The binder covers a patch of translation initiation factor 1A where strands and loops bring together leucines, isoleucines, a phenylalanine and a proline, interspersed with charged side chains. The binder is a helical miniprotein of 77 residues.

Target sequence: MSSKKELEKEEQKKQEEIRRAKLPRKENLELFGVVLQLFGGDQIKVSCEDGIERMCRIPGKIKKRVWIRERDIVIVRLWDFQPIKADIIWRYTGVQAEHLKKKGFLNKLPL

Starting binder sequence: GEEEEEDDYRFMERLLRRYLRFRREVEENPGRRSEGEQRELRRRLREFERYLERYPPEYRELMREVLRRLEEEERRQ

Predicted structure:
């Protein structure tokens, strides 16, 4: 009885998390990416869905709220006049990343 | 499908609008910059152009189409 109720709560929590998964806004030059390597100084190499690897940074206003690891799925936003660079603006949870993968959103990434 | 193609188009259109605006700013503002500043801007413009050349073949065809349309749009203004 309590085990079944706990499983239902876990499933409900997963569904809520999936509903909150945001998508890149292409009109803002946002792309999916997968983290390849972490360097010092908040420099992170990301393989982006447009086929280009970029050195990215975490903007200061979200740096305290985001813990990024290799193979995390992220959203990057390209810099205005230096699009070989980008900012990481979002990090997906594992549950969100699996959902996006099942839906085919991550097909262009080297996973 | 059609949604993925529309997203690619929207992304490329936005990217190329930024490129064309940047190119125009670099080319149109001769009296307001030092020679050093102009040289740096032209370097960044070349970097942007090299970056665009890195896109895979399917994106390069889309870029040509979008660029042609945006340049035609500018001429009508």
């Amino acid at each position: 009885m309590s085990s079944k109720k706990e499983l239902e709560k876990e499933e409900q929590k997963k569904q809520e998390e999936i509903r909150r998964a945001k998508l890149p806004r292409k009109e803002n030059l946002e792309l999916f990416g997968v983290v390849l390597q972490l360097f010092g100084g908040d420099q992170i190499k990301v393989s982006c869905e447009d086929g280009i690897e970029r050195m990215c940074r975490i903007p200061g206003k979200i740096k305290k709220r985001v813990w990024i690891r290799e193979r995390d799925i992220v959203i990057v936003r390209l810099w205005d006049f230096q699009p070989i660079k980008a900012d990481i603006i979002w990090r997906y949870t594992g549950v969100q990343a699996e959902h996006l993968k099942k839906k085919g959103f991550l097909n262009k990434l080297p996973l | 499908g059609e949604e993925e193609e529309e997203d690619d188009y929207r992304f490329m259109e936005r990217l190329l609008r930024r490129y064309l605006r940047f190119r125009r700013e670099v080319e149109e503002n001769p009296g307001r910059r030092s020679e050093g500043e102009q040289r740096e801007l032209r370097r960044r413009l070349r970097e942007f152009e090299r970056y665009l050349e890195r896109y895979p073949p399917e994106y390069r065809e889309l870029m040509r189409e979008v660029l042609r349309r945006l340049e035609e749009e500018e001429r009508r203004q």

All structures and binding outcomes here come from computation, and none has been measured. Each candidate is built on the template, the best design so far, and compared with it. Mutations always refer to the binder.

## Candidate 1: position 44

The mutation p.Arg44Asn replaces a helix 2 arginine that only grazes the target's Gln82. The variant's predicted binding outperforms the template's, and it becomes the new template. Asn44 settles against Gln82, perhaps because a short, neutral side chain fits more readily there, although contacts elsewhere also shift.

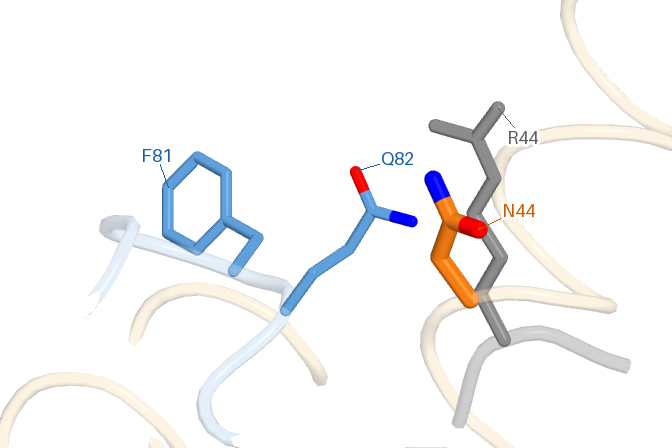
Close-up of p.Arg44Asn near Phe81 and Gln82, with the old side chain gray, the new one orange and target residues blue. These views use one predicted model apiece and draw its polar contacts as dashes; the text counts only contacts that most of the models share.

## Candidate 2: position 22

In helix 1, p.Phe22Tyr adds a hydroxyl to a ring resting on the target's Phe81. The mutation seems to diminish predicted affinity and is dropped. Tyr22 still meets Phe81, but the binder's Asn44 leaves Gln82. A polar hydroxyl may suit this nonpolar contact poorly.

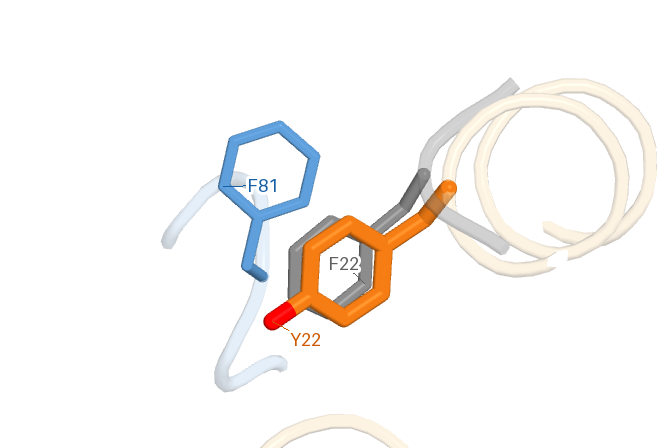
Close-up of p.Phe22Tyr with target Phe81.

## Candidate 3: position 59

In helix 3, p.Tyr59Phe removes the hydroxyl from a tyrosine hydrogen-bonded to the target's Lys108. Per the model, it probably impairs recognition, so Tyr59 stays. Phe59 merely brushes the target's Asp50 and Lys108; a wholly nonpolar ring may be a poor neighbor for these charges.

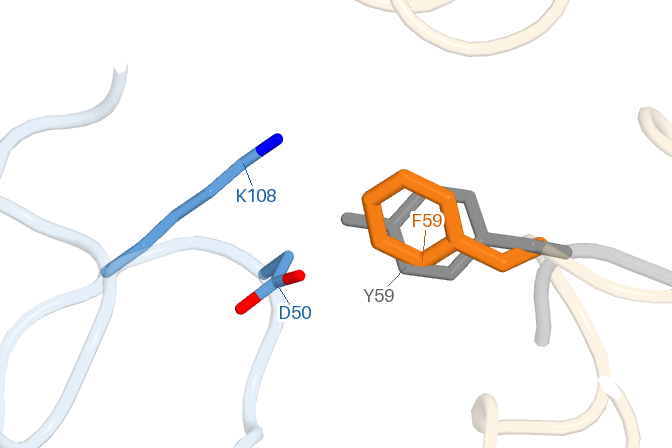
Close-up of p.Tyr59Phe with target Asp50 and Lys108.

## Candidate 4: position 14

The mutation p.Arg14Asp reverses the charge of a helix 1 residue that lies against the target's Glu27 and Leu29 and hydrogen-bonds to the Glu27 backbone. Should the binder carry it, affinity is expected to fall sharply, and it is discarded. Asp14 retains only the Leu29 contact. Placing a carboxylate near acidic Glu27 plausibly costs more than the lost contacts alone.

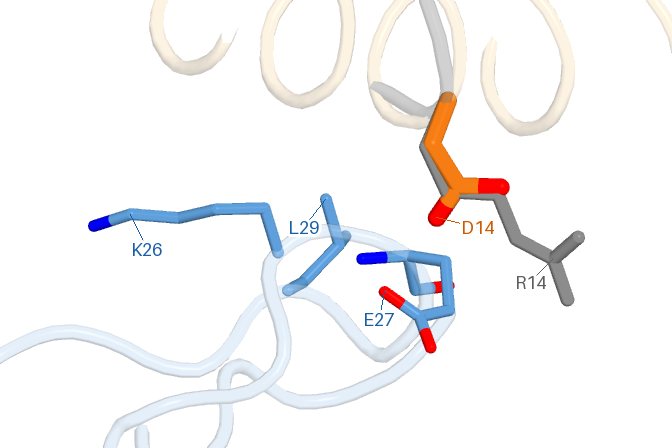
Close-up of p.Arg14Asp with target Lys26, Glu27 and Leu29.

## Candidate 5: position 11

In helix 1, p.Phe11Trp enlarges a ring nestled among the target's Lys26, Leu29, Leu31 and Leu78. The binder bearing it is predicted to engage the target far less tightly than the template, which is retained. Trp11 touches the same residues, but the binder's Tyr55 and Pro56 lose the target's Ile52. The bulkier ring may disturb how the binder sits.

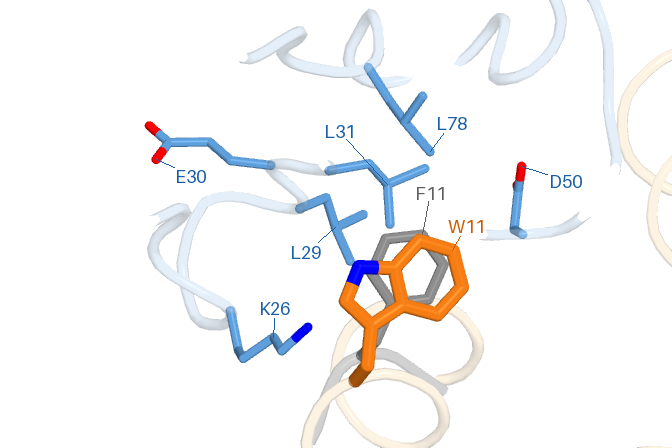
Close-up of p.Phe11Trp with target Lys26, Leu29, Leu31 and Leu78.

## Candidate 6: position 11

With p.Phe11Tyr, the same ring in the leucine cluster gains a hydroxyl. The variant's computed binding underperforms the template's, so Phe11 remains. Tyr11 loses the target's Leu78, suggesting that a polar tip cannot settle as well among the leucines.

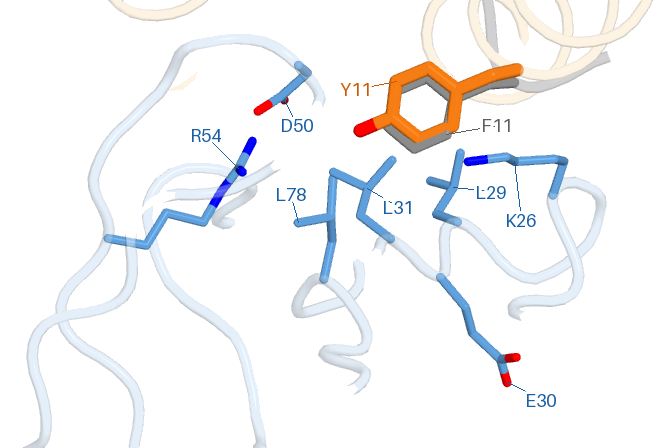
Close-up of p.Phe11Tyr with target Leu29, Leu31 and Leu78.

## Candidate 7: position 48

The mutation p.Phe48Asp replaces a helix 2 ring that leans on the target's Phe81 and Pro83. It seems to diminish predicted affinity greatly and is set aside. Asp48 hardly reaches the target's Gln82 and Pro83, probably leaving nonpolar surface uncovered while adding a charge that is costly to shield from water.

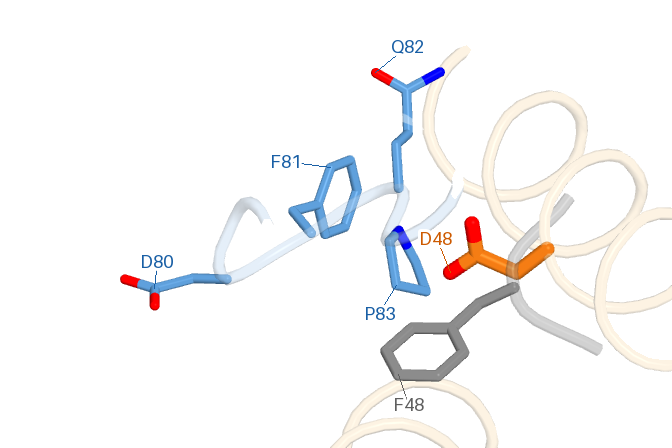
Close-up of p.Phe48Asp with target Phe81, Gln82 and Pro83.

## Candidate 8: position 10

In helix 1, p.Arg10Leu replaces an arginine in marginal contact with the target's Lys26. Per the model, it probably leaves recognition intact, and the template is unchanged. Leu10 lies more fully against Lys26, but this contact apparently contributes little.

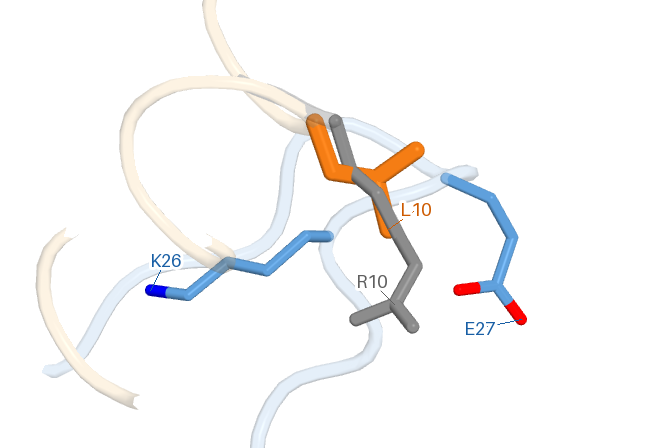
Close-up of p.Arg10Leu with target Lys26 and Glu27.

## Candidate 9: position 22

The mutation p.Phe22Ile puts a branched aliphatic group in place of the ring on the target's Phe81. Should the binder carry it, modelled affinity will fall, so it is not kept. Ile22 still touches Phe81, while the binder's Glu4 and Asn44 lose the target's Lys108 and Gln82, respectively. Branching next to the backbone may fit this helix position poorly.

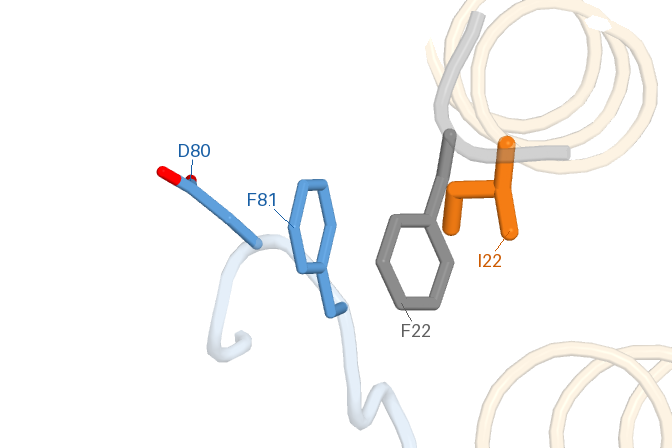
Close-up of p.Phe22Ile with target Asp80 and Phe81.

## Candidate 10: positions 7, 10 and 59

The combination p.Asp7Gln/p.Arg10Gln/p.Tyr59Gln alters two residues beside the target's Lys26, the first touching it and the second skimming it, and the tyrosine bonded to Lys108. This binder is predicted to engage the target about as tightly as the template, which stands. Gln7 and Gln10 behave like their predecessors, while Gln59 finds no lasting partner. The Tyr59 hydrogen bond thus appears dispensable, at least in this combination.

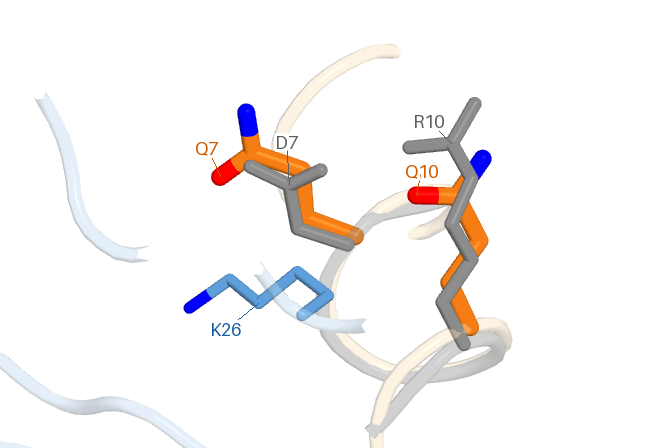
Close-up of p.Asp7Gln/p.Arg10Gln with target Lys26.

## Candidate 11: position 22

The mutation p.Phe22Leu offers the target's Phe81 another aliphatic group in place of the ring. The variant's predicted binding outperforms the template's, and it is carried forward. Leu22 keeps the contact, and the binder's Arg21 now reaches Phe81 too. Leucine suits helices better than isoleucine and may leave more room than an aromatic ring, though the contacts alone do not explain the preference.

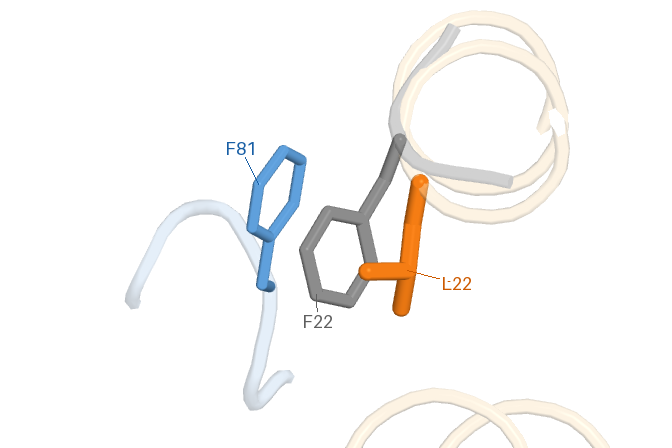
Close-up of p.Phe22Leu with target Phe81.

## Candidate 12: positions 10, 14 and 51

The combination p.Arg10Asn/p.Arg14Gly/p.Tyr51Val shrinks three side chains. In the template, both arginines touch the target's Glu27, and Arg14 also meets Leu29. Tyr51, in helix 2, hydrogen-bonds to the target's Asp50 and Arg54 and rests on Ile52, Pro83 and Ile84. Together the mutations seem to enhance predicted affinity, and all enter the template.

Asn10 and Gly14 scarcely meet the target, and Val51 keeps only Pro83 and Ile84. Elsewhere, the binder's Asp7 gains a salt bridge to Lys26, its Leu15 reaches Pro83, and its Arg18 bonds to the Glu27 backbone. Less bulk may let the helices settle differently, but no single mutation can be credited.

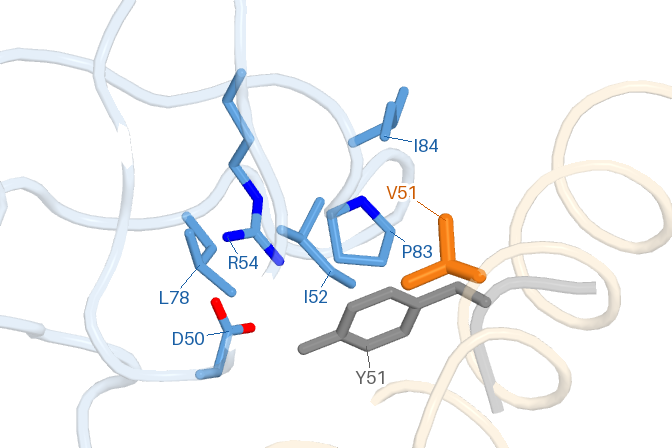
Close-up of p.Tyr51Val with target Asp50, Ile52, Arg54, Pro83 and Ile84.

## Candidate 13: position 47

In helix 2, p.Glu47Ala trims a glutamate that hydrogen-bonds to the target's Gln82 and touches Ile84. Per the model, it probably leaves recognition intact; Glu47 is retained. Ala47 makes no stable contact, so those interactions may only just repay the cost of displacing water.

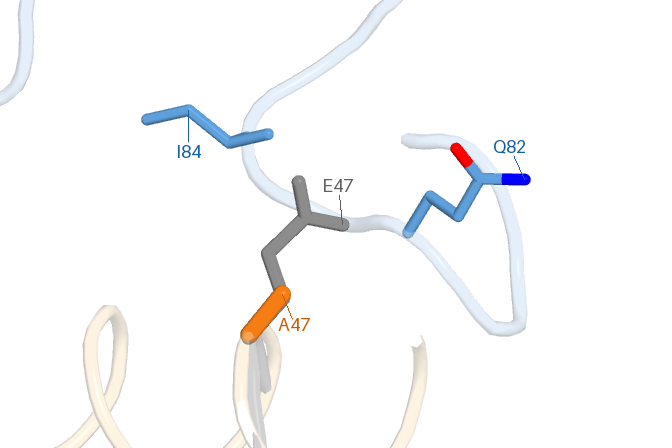
Close-up of p.Glu47Ala with target Gln82 and Ile84.

## Candidate 14: position 44

The mutation p.Asn44Phe replaces the amide lying against the target's Gln82 with a ring. Should the binder carry it, affinity is expected to hold steady, so Asn44 stays. Phe44 reaches both Gln82 and Phe81, perhaps to little effect because other binder residues already cover Phe81.

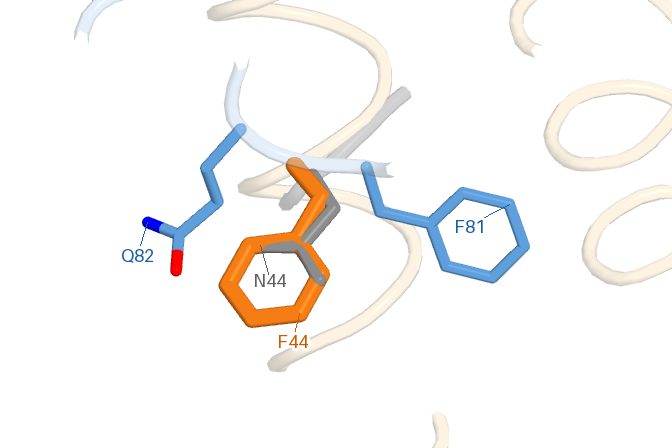
Close-up of p.Asn44Phe with target Phe81 and Gln82.

## Candidate 15: positions 10, 15 and 47

The combination p.Asn10Thr/p.Leu15Arg/p.Glu47Gln changes an asparagine skirting the target's Lys26 and Glu27, a helix 1 leucine touching Leu29 and Pro83, and the glutamate at Gln82 and Ile84. This binder is predicted to engage the target far less tightly than the template and is discarded. The model cannot place it reliably, so its contacts are unknown. Since positions 10 and 47 tolerate other substitutions, a charge at nonpolar position 15 is the likeliest cause, though it is not tested alone.

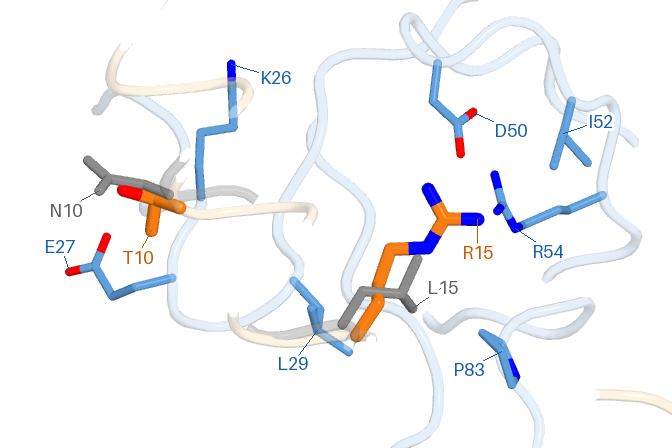
Close-up of p.Asn10Thr/p.Leu15Arg, overlaid on the template's pose, with target Lys26, Glu27, Leu29 and Pro83.

## Candidate 16: position 48

With p.Phe48Tyr, the ring on the target's Phe81 and Pro83 gains a hydroxyl. The variant's computed binding parallels the template's, and Phe48 is kept. Tyr48 preserves both contacts, suggesting that the ring matters and its tip has room to spare.

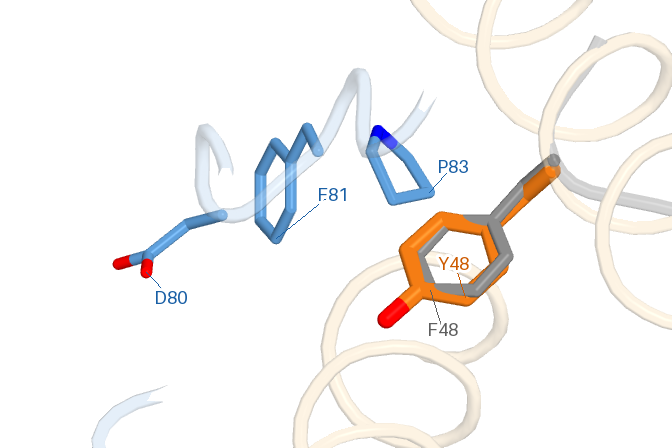
Close-up of p.Phe48Tyr with target Phe81 and Pro83.

## Candidate 17: positions 11, 18 and 22

The combination p.Phe11Met/p.Arg18Glu/p.Leu22Ile replaces the ring in the target's leucine cluster, the leucine on Phe81, and a helix 1 arginine that touches Leu29, bonds to the Glu27 backbone and forms a salt bridge with Asp80. It seems to diminish predicted affinity severely and is dropped. Met11 touches the target's Leu31 and Asp50 but loses Leu29 and Leu78, Glu18 faces the like charge of Asp80, and Ile22 stays on Phe81. Repulsion and poorer packing may both contribute, in unknown shares.

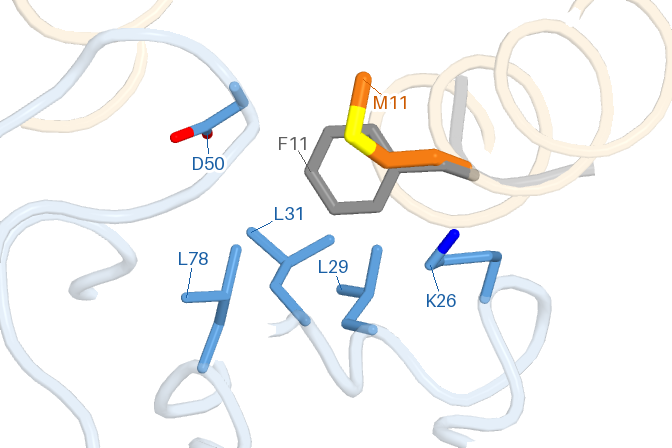
Close-up of p.Phe11Met with target Leu29, Leu31, Asp50 and Leu78.

## Candidate 18: position 55

The mutation p.Tyr55Asn shortens a loop residue that lies against the target's Asp50 and Ile52 and hydrogen-bonds to Asp50. Per the model, it probably impairs recognition, so Tyr55 remains. Asn55 holds neither partner, presumably for lack of reach.

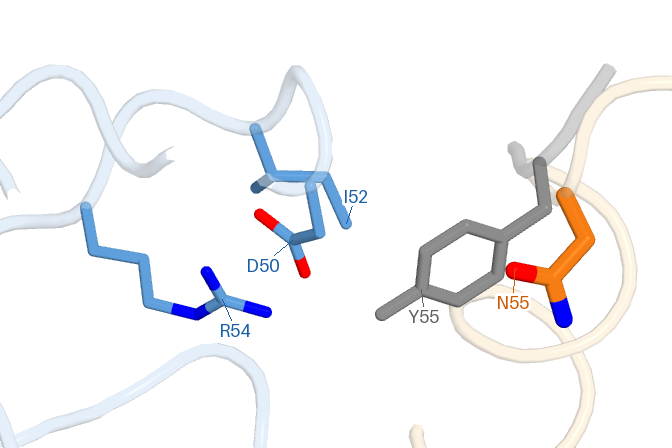
Close-up of p.Tyr55Asn with target Asp50, Ile52 and Arg54.

## Candidate 19: position 44

The mutation p.Asn44Tyr exchanges the amide beside the target's Gln82 for a phenol. Should the binder carry it, modelled affinity will hold steady, and the template stands. Tyr44 also rests on Gln82, consistent with a site that accepts neutral side chains of varied size.

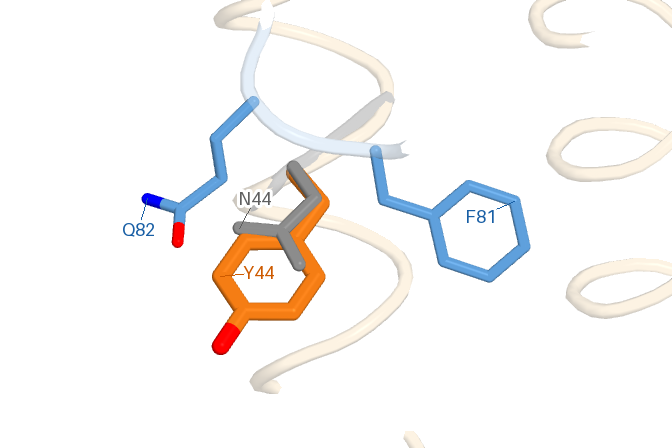
Close-up of p.Asn44Tyr with target Phe81 and Gln82.

## What the target asks of a binder

The best design is candidate 12, which carries p.Arg10Asn/p.Arg14Gly/p.Phe22Leu/p.Arg44Asn/p.Tyr51Val. Its interface is modelled with confidence, and its predicted binding far exceeds that of the starting design.

Final binder sequence: GEEEEEDDYNFMEGLLRRYLRLRREVEENPGRRSEGEQRELRRNLREFERVLERYPPEYRELMREVLRRLEEEERRQ

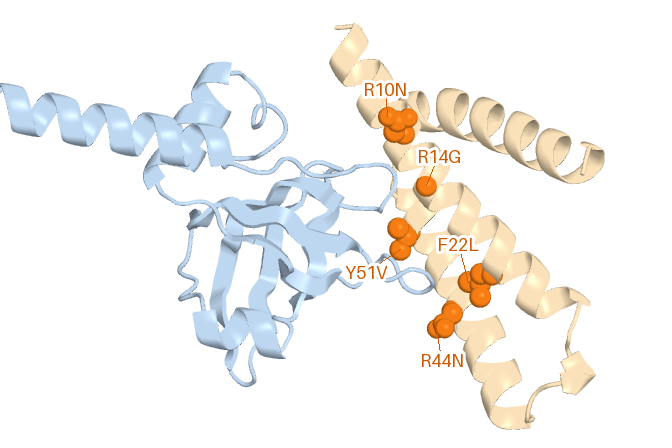
The final complex, with the target pale blue, the binder pale orange and side chains that differ from the start as orange spheres.

The predictions favor a closely fitted nonpolar center: binder Phe11 among the target's Leu29, Leu31 and Leu78, an aromatic ring at 48 over Phe81 and Pro83, and leucine at 22 against Phe81. Binder Tyr55 supplies both a ring and a hydrogen bond at the target's Asp50 and Ile52. Binder Leu15, at Leu29 and Pro83, and Arg18, paired with Asp80, also appear worth keeping, though they are changed only in combinations.

Binder positions 10 and 47 are permissive, position 44 does well with the neutral residues tried, and smaller side chains at 10, 14 and 51 are favored as a set. The predictions disfavor aspartate at 14 or 48, tryptophan or tyrosine at 11, tyrosine or isoleucine at 22, phenylalanine at 59 and asparagine at 55. More tentatively, they argue against a charge at 15 or an acid at 18.